# Shaping a nanobody loop against cold shock-like protein CspA

A lone tryptophan marks the binding site on cold shock-like protein CspA, alongside a patch of phenylalanines bordered by lysines and aspartates. The binder is a nanobody of 126 residues. All structures and binding effects described here are computed, and none has been measured.

Target sequence: MDTGTVKWFNETKGFGFISPDNGGDDLFAHFSEIRGTGFKTLTDNQKVSYEVKRGPKGLQASNITPL

Starting nanobody: QVQLVESGGGLVQAGGSLRLSCAASGRTSSLKIVGWFRQAPGKEREIVGAIRLSDGSTYYADSVRGRVTISRDYAQNTVYLQMNSLKPEDTAVYYCAALNRDASFSGYLVIAMDYWGQGTQVTVSS

Co-folded model of the target and the binder:
Amino acid sequence: MDTGTVKWFNETKGFGFISPDNGGDDLFAHFSEIRGTGFKTLTDNQKVSYEVKRGPKGLQASNITPL
Amino acid sequence: QVQLVESGGGLVQAGGSLRLSCAASGRTSSLKIVGWFRQAPGKEREIVGAIRLSDGSTYYADSVRGRVTISRDYAQNTVYLQMNSLKPEDTAVYYCAALNRDASFSGYLVIAMDYWGQGTQVTVSS
Repeated sequence: MDTGTVKWFNETKGFGFISPDNGGDDLFAHFSEIRGTGFKTLTDNQKVSYEVKRGPKGLQASNITPL
Repeated sequence: QVQLVESGGGLVQAGGSLRLSCAASGRTSSLKIVGWFRQAPGKEREIVGAIRLSDGSTYYADSVRGRVTISRDYAQNTVYLQMNSLKPEDTAVYYCAALNRDASFSGYLVIAMDYWGQGTQVTVSS
């Protein structure tokens, strides 16, 4: 489990990027990986926990949980 | 408010070289990343490479590693894709695209881009 901050999230298209707290490249974040109830979205600068997984186009965040 | 126009496509023999140009116009000062993408018949559009305009850093997909170079014109507003050692597998429509937000380089840039050109055909004969 890793933690980071939402760099930006496009609510209309349902994706964005997360800046890891420990540095390194931003991770792609798709709305389908956001845990919780209701409308699945993130806001800029929101703190999250996540897991890193290898997606079809590169590394992405999974199991994204607002902190 | 940004327009992108590709040029330089054409027919080339295997082993040859080709340079594509991406000319940007409009409100270009907001752009952060320019990428080159391609789509072969029956395949998904995929990244070829990208350049971050702030520092000139570049990224290349594994399928073209060592055979392509992305550069930009000092006069601004034009980004180039130099392709060498072309193979028939490189046959595709090539697109430039731009993003007005910073993001890490990855194949996911194909989803993230804000502006797209109309594309230019590259055909590599055997």

Numbering is sequential along each chain, with no antibody scheme applied. The nanobody meets the target mainly through CDR3, where every edit falls. Residues numbered 99 and above belong to the binder, as does framework Glu44, and all others named belong to the target.

The target's strands supply Lys7, Trp8, Phe15, Phe17, Phe28 and Gly58 through Gln60, while its loops supply Lys13, Asp25, Asp26, Asp44 and Lys57. Each mutant is built from and compared with the current lead, the best design so far, which at first is the starting nanobody.

## Mutant 1: R101G

Does R101G make this binder stickier to the target?

Result: No, it is predicted to be about equally sticky, so the edit is set aside. Arg101 rests against the target's Trp8, which glycine hardly reaches. Leu99 now meets that ring and Ser104 adds hydrogen bonds to Asp26, while Ala112 leaves Phe15. These shifts may offset the missing side chain.

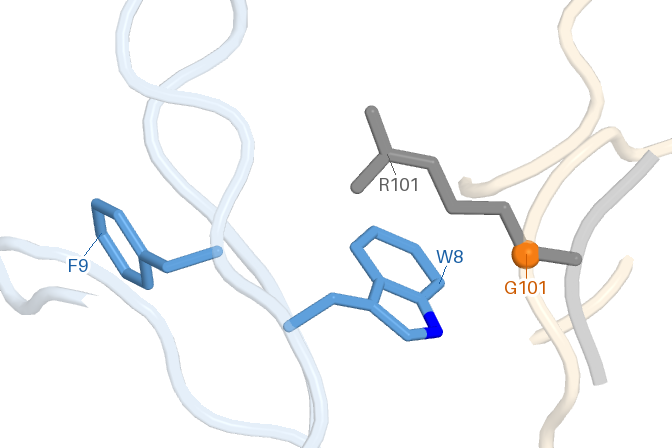
R101G near the target's Trp8 and Phe9, with the old side chain in gray, the new one in orange and target residues in blue. Throughout, dashed lines are the polar contacts of just the one model drawn; the description keeps to bonds found in a majority of the models.

## Mutant 2: D102R

Does D102R push affinity up or down?

Result: Down, in the prediction. Asp102 forms a salt bridge with the target's Lys7 and a backbone hydrogen bond to Trp8. Arginine loses both and puts a positive charge beside the lysine, where repulsion is a likely cost. Ile111 also parts from Lys57, and Ala112 from Phe15.

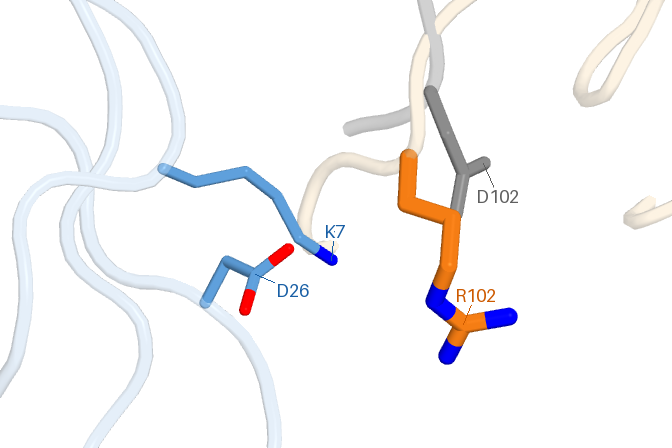
D102R beside the target's Lys7 and Asp26.

## Mutant 3: S106N

Is the S106N variant worth pursuing for binding?

Result: No, it is expected to bind worse. Ser106 only grazes the target's Lys57, and asparagine brushes Phe17, Asp26, Lys57 and Leu59 without settling against any. Elsewhere, Arg101 gains a salt bridge with Asp44 and Ser104 adds hydrogen bonds to Asp26, while Ala112 leaves Phe15. The contacts do not clearly explain the decline.

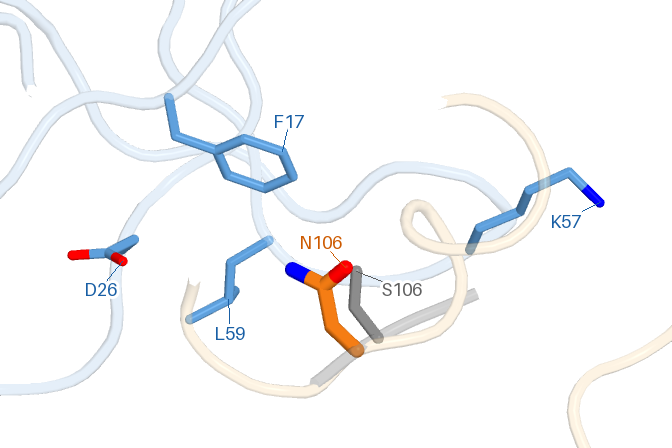
S106N among the target's Phe17, Asp26, Lys57 and Leu59.

## Mutant 4: D102W and Y108A

Do D102W and Y108A together make the binder stickier?

Result: No, it is predicted to be far less sticky. In the current lead, Asp102 pairs with the target's Lys7, while Tyr108 lies against Phe28, Lys57, Gly58 and Gln60 and hydrogen bonds to the Gly58 backbone. The edits remove a charge and a broad ring, and add bulk at 102. The mutant cannot be placed reliably on the target, and the blame cannot be divided.

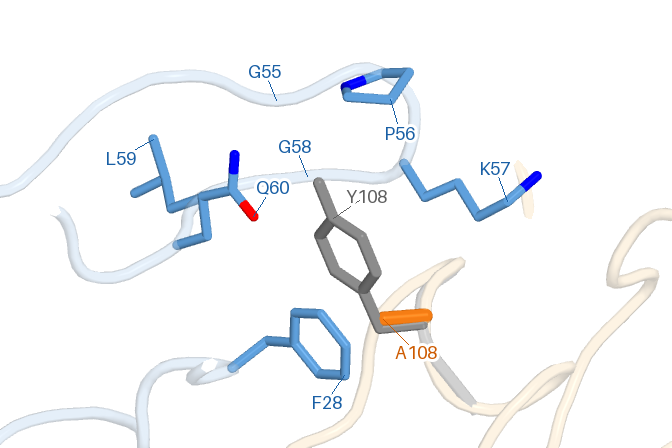
Y108A, with the variant laid onto the earlier design's pose, near the target's Phe28, Lys57, Gly58 and Gln60.

## Mutant 5: R101L and D102E

Which way do R101L and D102E move affinity?

Result: Down, as modelled. Leucine keeps arginine's contact with the target's Trp8. Glutamate preserves the backbone hydrogen bond to Trp8 but misses the Lys7 salt bridge, despite carrying the same charge as aspartate. A new salt bridge between Asp114 and Lys13 appears not to compensate. Either edit could be responsible.

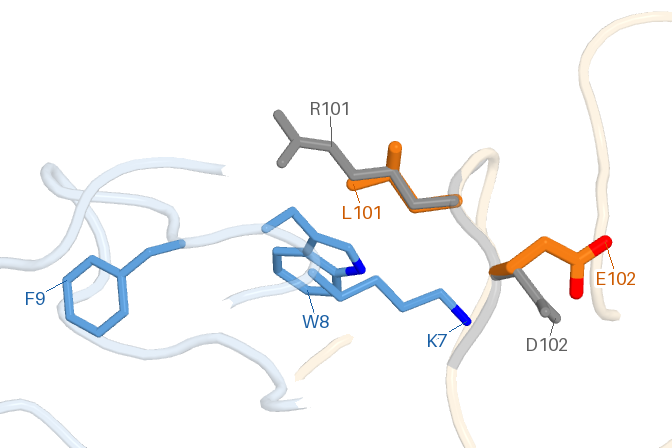
R101L and D102E near the target's Lys7, Trp8 and Phe9.

## Mutant 6: S104N

Is S104N worth pursuing?

Result: No, predicted binding is worse. Ser104 nestles against the target's Asp25 and Asp26, hydrogen bonding to the Asp26 backbone. Asparagine retains that bond but trades Asp25 for Phe17. Its larger amide may fit this acidic loop less neatly than a small hydroxyl does.

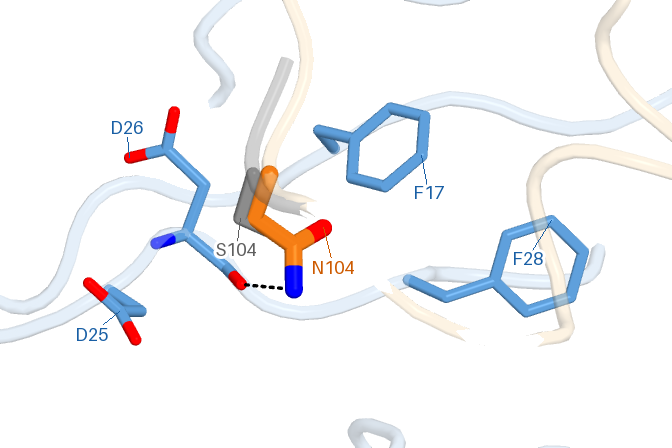
S104N beside the target's Phe17, Asp25, Asp26 and Phe28.

## Mutant 7: S104F and Y108F

Do S104F and Y108F make the nanobody stickier?

Result: No, it is computed to be less sticky. Phe104 touches only the target's Asp25, giving up serine's contact and hydrogen bond with Asp26. Phe108 keeps the tyrosine's neighbours but loses its bond to the Gly58 backbone. Each edit removes a hydroxyl that had a partner, so both may contribute.

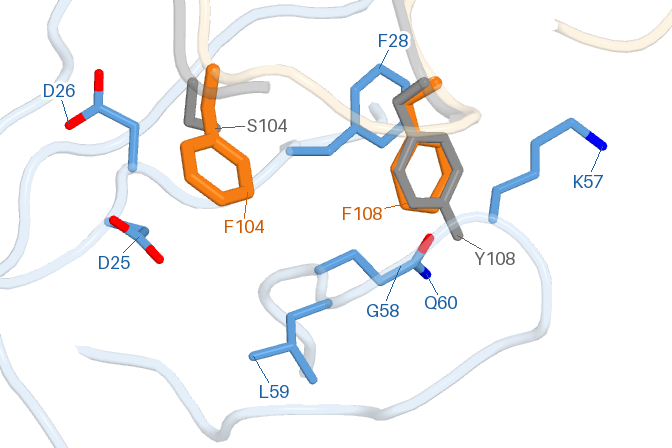
S104F and Y108F with the target's Asp25, Asp26, Phe28 and Lys57 through Gln60.

## Mutant 8: S104I

Does S104I raise or lower affinity?

Result: It lowers predicted affinity. Isoleucine still touches the target's Asp25 and Asp26 and reaches Phe17 too, but its side chain cannot hydrogen bond to the Asp26 backbone. Since asparagine keeps that bond and also falls short, this position seems to need both small size and polarity.

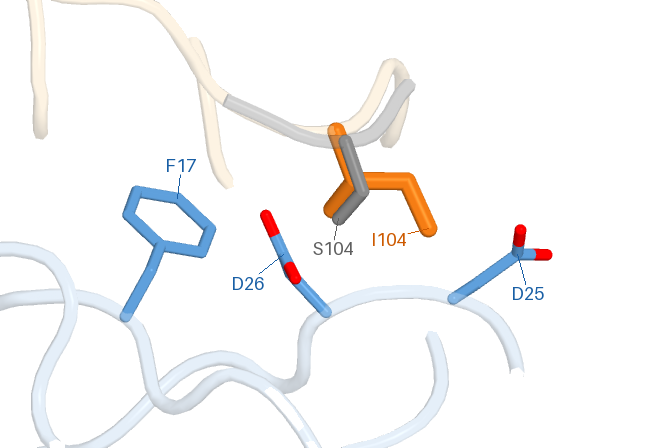
S104I against the target's Phe17, Asp25 and Asp26.

## Mutant 9: A103R

Is the A103R variant a good prospect for binding?

Result: No, it is predicted to bind far worse. Ala103 sets its methyl group against the target's Phe17. With arginine, the modelled complex is too uncertain to read contacts from. A long, positive side chain may be hard to accommodate on this aromatic surface near Lys7.

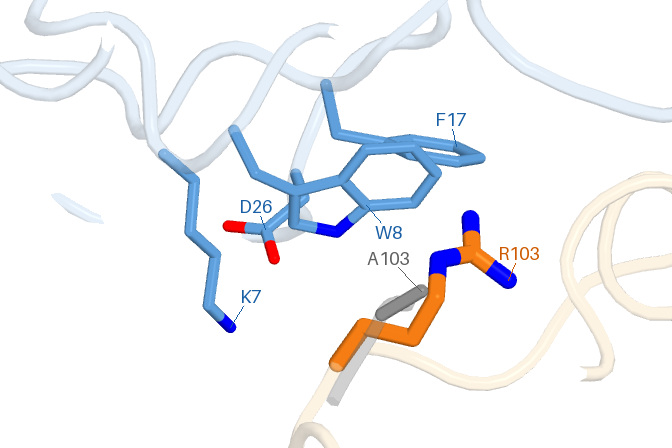
A103R near the target's Lys7, Trp8, Phe17 and Asp26.

## Mutant 10: G107W

Does G107W make the binder stickier?

Result: No, less sticky by prediction. Gly107 makes a backbone-to-backbone hydrogen bond with the target's Lys57, and the tryptophan mutant has no dependable placement. Glycine permits close approach and unusual backbone angles, either of which a large ring could disrupt.

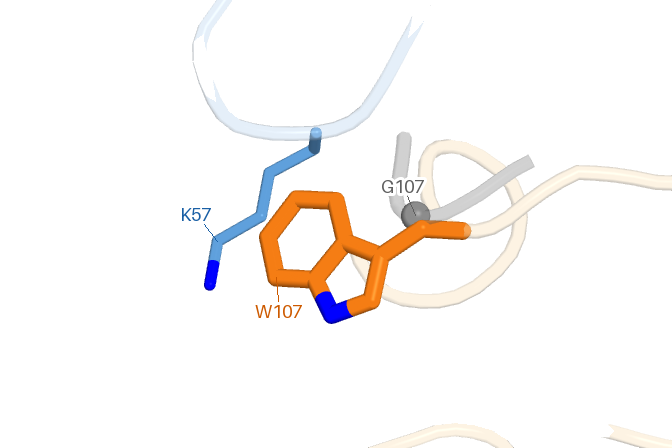
G107W beside the target's Lys57.

## Mutant 11: R101I

Does R101I send affinity up or down?

Result: Down, the computation suggests. Isoleucine lies against the target's Trp8 as arginine does. Asp114 gains a salt bridge with Lys13, and Ile111 loses contact with Lys57. Glycine is tolerated here, so the lost charge alone is an unlikely explanation. A branched hydrophobic side chain may shift the loop unfavorably.

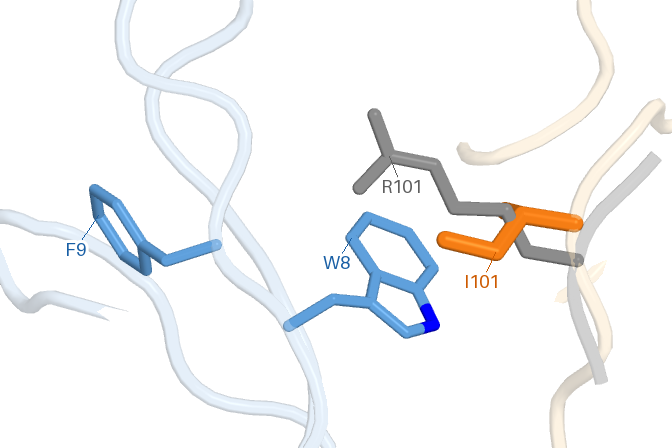
R101I next to the target's Trp8 and Phe9.

## Mutant 12: S106T

Is S106T worth pursuing for binding?

Result: Yes, it is predicted to bind better and becomes the current lead. Where serine only skims the target's Lys57, threonine hydrogen bonds to its backbone and leans on Phe17. A hydroxyl paired with a methyl group plausibly suits this mixed surface.

Arg101 also gains the Asp44 salt bridge and Ser104 adds hydrogen bonds to Asp26, while Asp102 loses its salt bridge with Lys7. The same gains accompany S106N, which points to threonine's own fit as the difference.

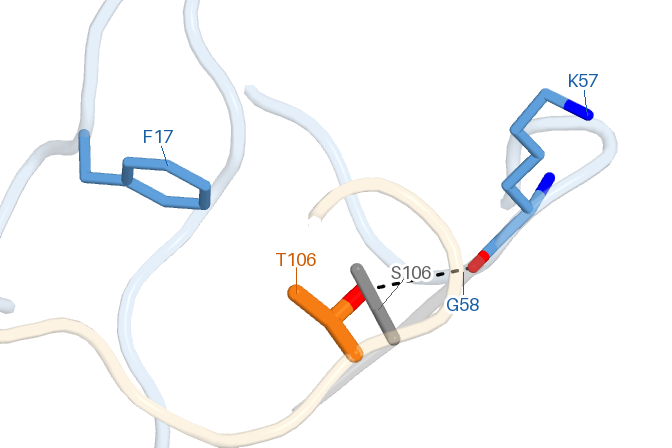
S106T with the target's Phe17, Lys57 and Gly58.

## Mutant 13: A103L

Does adding A103L make the binder stickier?

Result: Yes, it is modelled as stickier, and the current lead now carries S106T and A103L. Leucine keeps alanine's contact with the target's Phe17 and extends to Asp26. Unlike arginine, it adds bulk without charge, probably covering the ring more fully.

The surrounding contacts shift as well. Tyr108 reaches Phe17 and hydrogen bonds to the Gly58 backbone, and Thr106 moves from Phe17 to Asp25. Lys57 loses its salt bridge with the binder's Glu44 and its close contact with Val110.

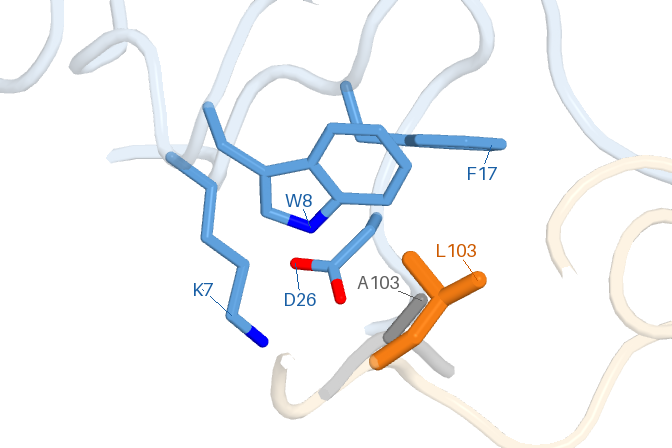
A103L near the target's Lys7, Trp8, Phe17 and Asp26.

## Mutant 14: L103N and A112F

Which way do L103N and A112F push affinity?

Result: Sharply down, in the prediction. Asparagine keeps the target's Phe17 but loses Asp26. Ala112 touches Trp8 in the current lead, and phenylalanine there spreads to Phe15 and Phe17 as well.

Residue 102 switches its backbone hydrogen bond from Trp8 to Lys7, Arg101 loses Asp44, Thr106 returns from Asp25 to Phe17, and Glu44 regains Lys57. A polar amide on Phe17 or crowding by the new ring could be at fault, but neither edit is tested alone.

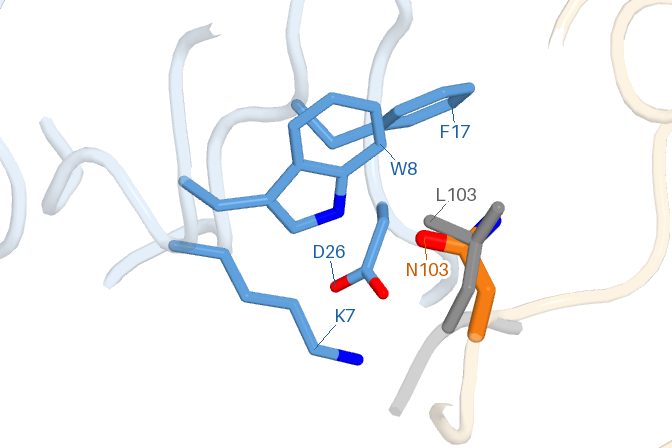
L103N near the target's Lys7, Trp8, Phe17 and Asp26.

## Mutant 15: D102P and L103V

Is the variant with D102P and L103V worth pursuing?

Result: Not for binding, which is predicted to be about unchanged, so the current lead stays. Proline keeps the backbone hydrogen bond to the target's Trp8 and touches Lys7, while valine meets Phe17 and Asp26 as leucine does.

Val110 and Ile111 close on Lys57, and Thr106 swaps Asp25 for Phe17. The Arg101 salt bridge and a hydrogen bond from Tyr108 to the Leu59 backbone disappear. In this combination, at least, position 102 can do without a negative charge.

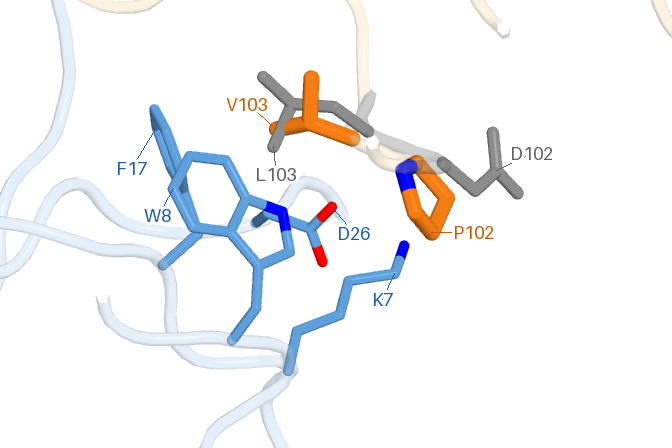
D102P and L103V near the target's Lys7, Trp8, Phe17 and Asp26.

## Mutant 16: D102E and V110I

Do D102E and V110I make the binder stickier?

Result: Yes, it is predicted to be stickier, and both edits join the current lead. Glutamate keeps aspartate's backbone hydrogen bond to the target's Trp8, and isoleucine, like valine, scarcely meets Lys57. The contacts do not explain the gain, and neither edit can claim it alone. D102E also appears in the less favorable mutant 5, so its partner edit or background seems to matter.

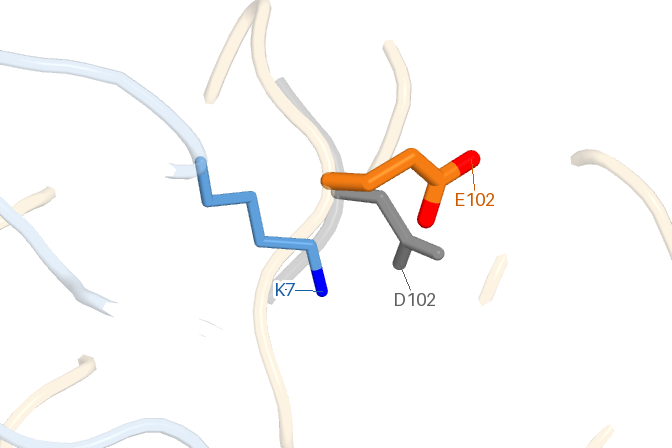
D102E beside the target's Lys7.

## Mutant 17: Y108E

Does Y108E move affinity up or down?

Result: Far down, as computed. Tyr108 now lies against the target's Phe17, Phe28, Lys57, Gly58 and Leu59, hydrogen bonding to the backbone of the last two. Glutamate leaves no trustworthy model of the complex. Even with Lys57 nearby, a negative charge seems a poor substitute for the ring.

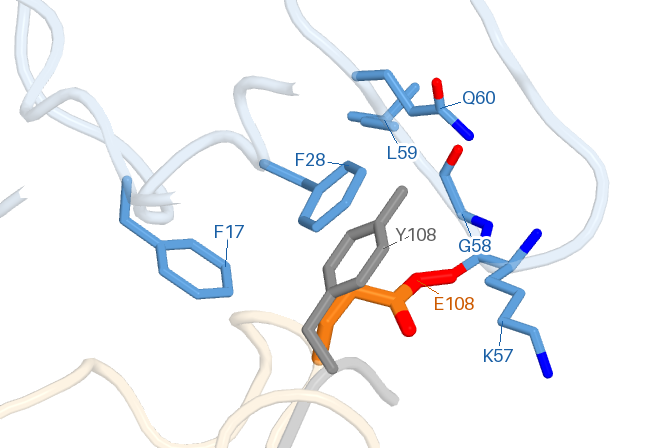
Y108E among the target's Phe17, Phe28 and Lys57 through Gln60.

## Mutant 18: Y108K

Is Y108K worth pursuing for binding?

Result: No, it is expected to bind far worse, and its position on the target is uncertain. Lysine lacks both the flat ring that meets the target's Phe17 and Phe28 and the hydroxyl that reaches the backbone. With either charge faring so poorly, losing tyrosine's shape and chemistry is the likely common cause.

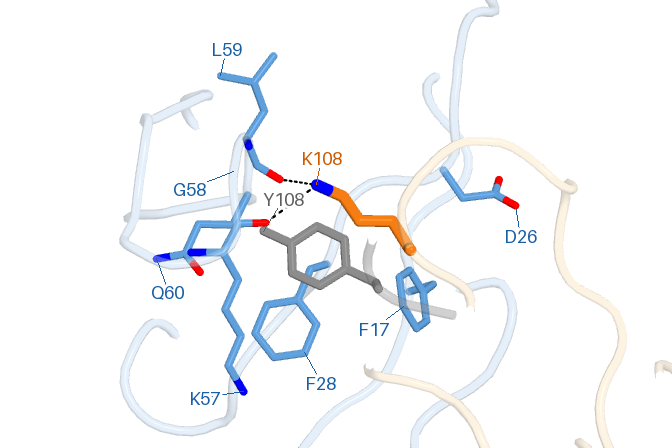
Y108K among the target's Phe17, Asp26, Phe28 and Lys57 through Gln60.

## What the predictions favor

The best design is mutant 16, carrying D102E, A103L, S106T and V110I. It is predicted to bind far better than the starting nanobody, and its interface is modelled with confidence.

Final nanobody: QVQLVESGGGLVQAGGSLRLSCAASGRTSSLKIVGWFRQAPGKEREIVGAIRLSDGSTYYADSVRGRVTISRDYAQNTVYLQMNSLKPEDTAVYYCAALNRELSFTGYLIIAMDYWGQGTQVTVSS

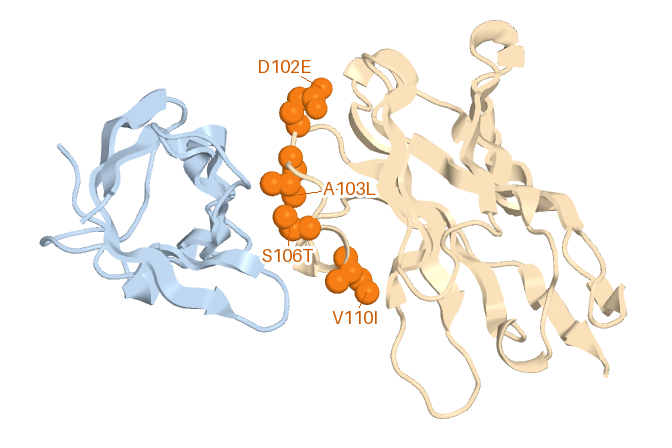
The final complex, with the target in pale blue, the binder in pale orange and side chains that differ from the start as orange spheres.

On the target's aromatic patch, the predictions favor tyrosine at binder position 108, with its ring against Phe17 and Phe28 and its hydroxyl toward the backbone of Gly58 and Leu59. Position 103 suits a medium hydrophobic side chain such as leucine over Phe17. Ile111 covers Phe15 and Phe28, while Ala112 and Arg101 meet Trp8, with the arginine also pairing with Asp44.

Along the polar rim, they favor small residues: serine at 104 to hydrogen bond with Asp26, threonine at 106, and glycine at 107 for the backbone bond to Lys57. Position 102 keeps a backbone bond to Trp8, and its glutamate is supported only together with Ile110.

The predictions argue against arginine at 102 or 103, either charge at 108, larger side chains at 104 or 107, asparagine at 106 and isoleucine at 101. Salt bridges to Lys7 and Lys57 appear dispensable, since the best design has neither. This target seems to reward close cover of its aromatic rings, bordered by well-placed hydrogen bonds to its backbone.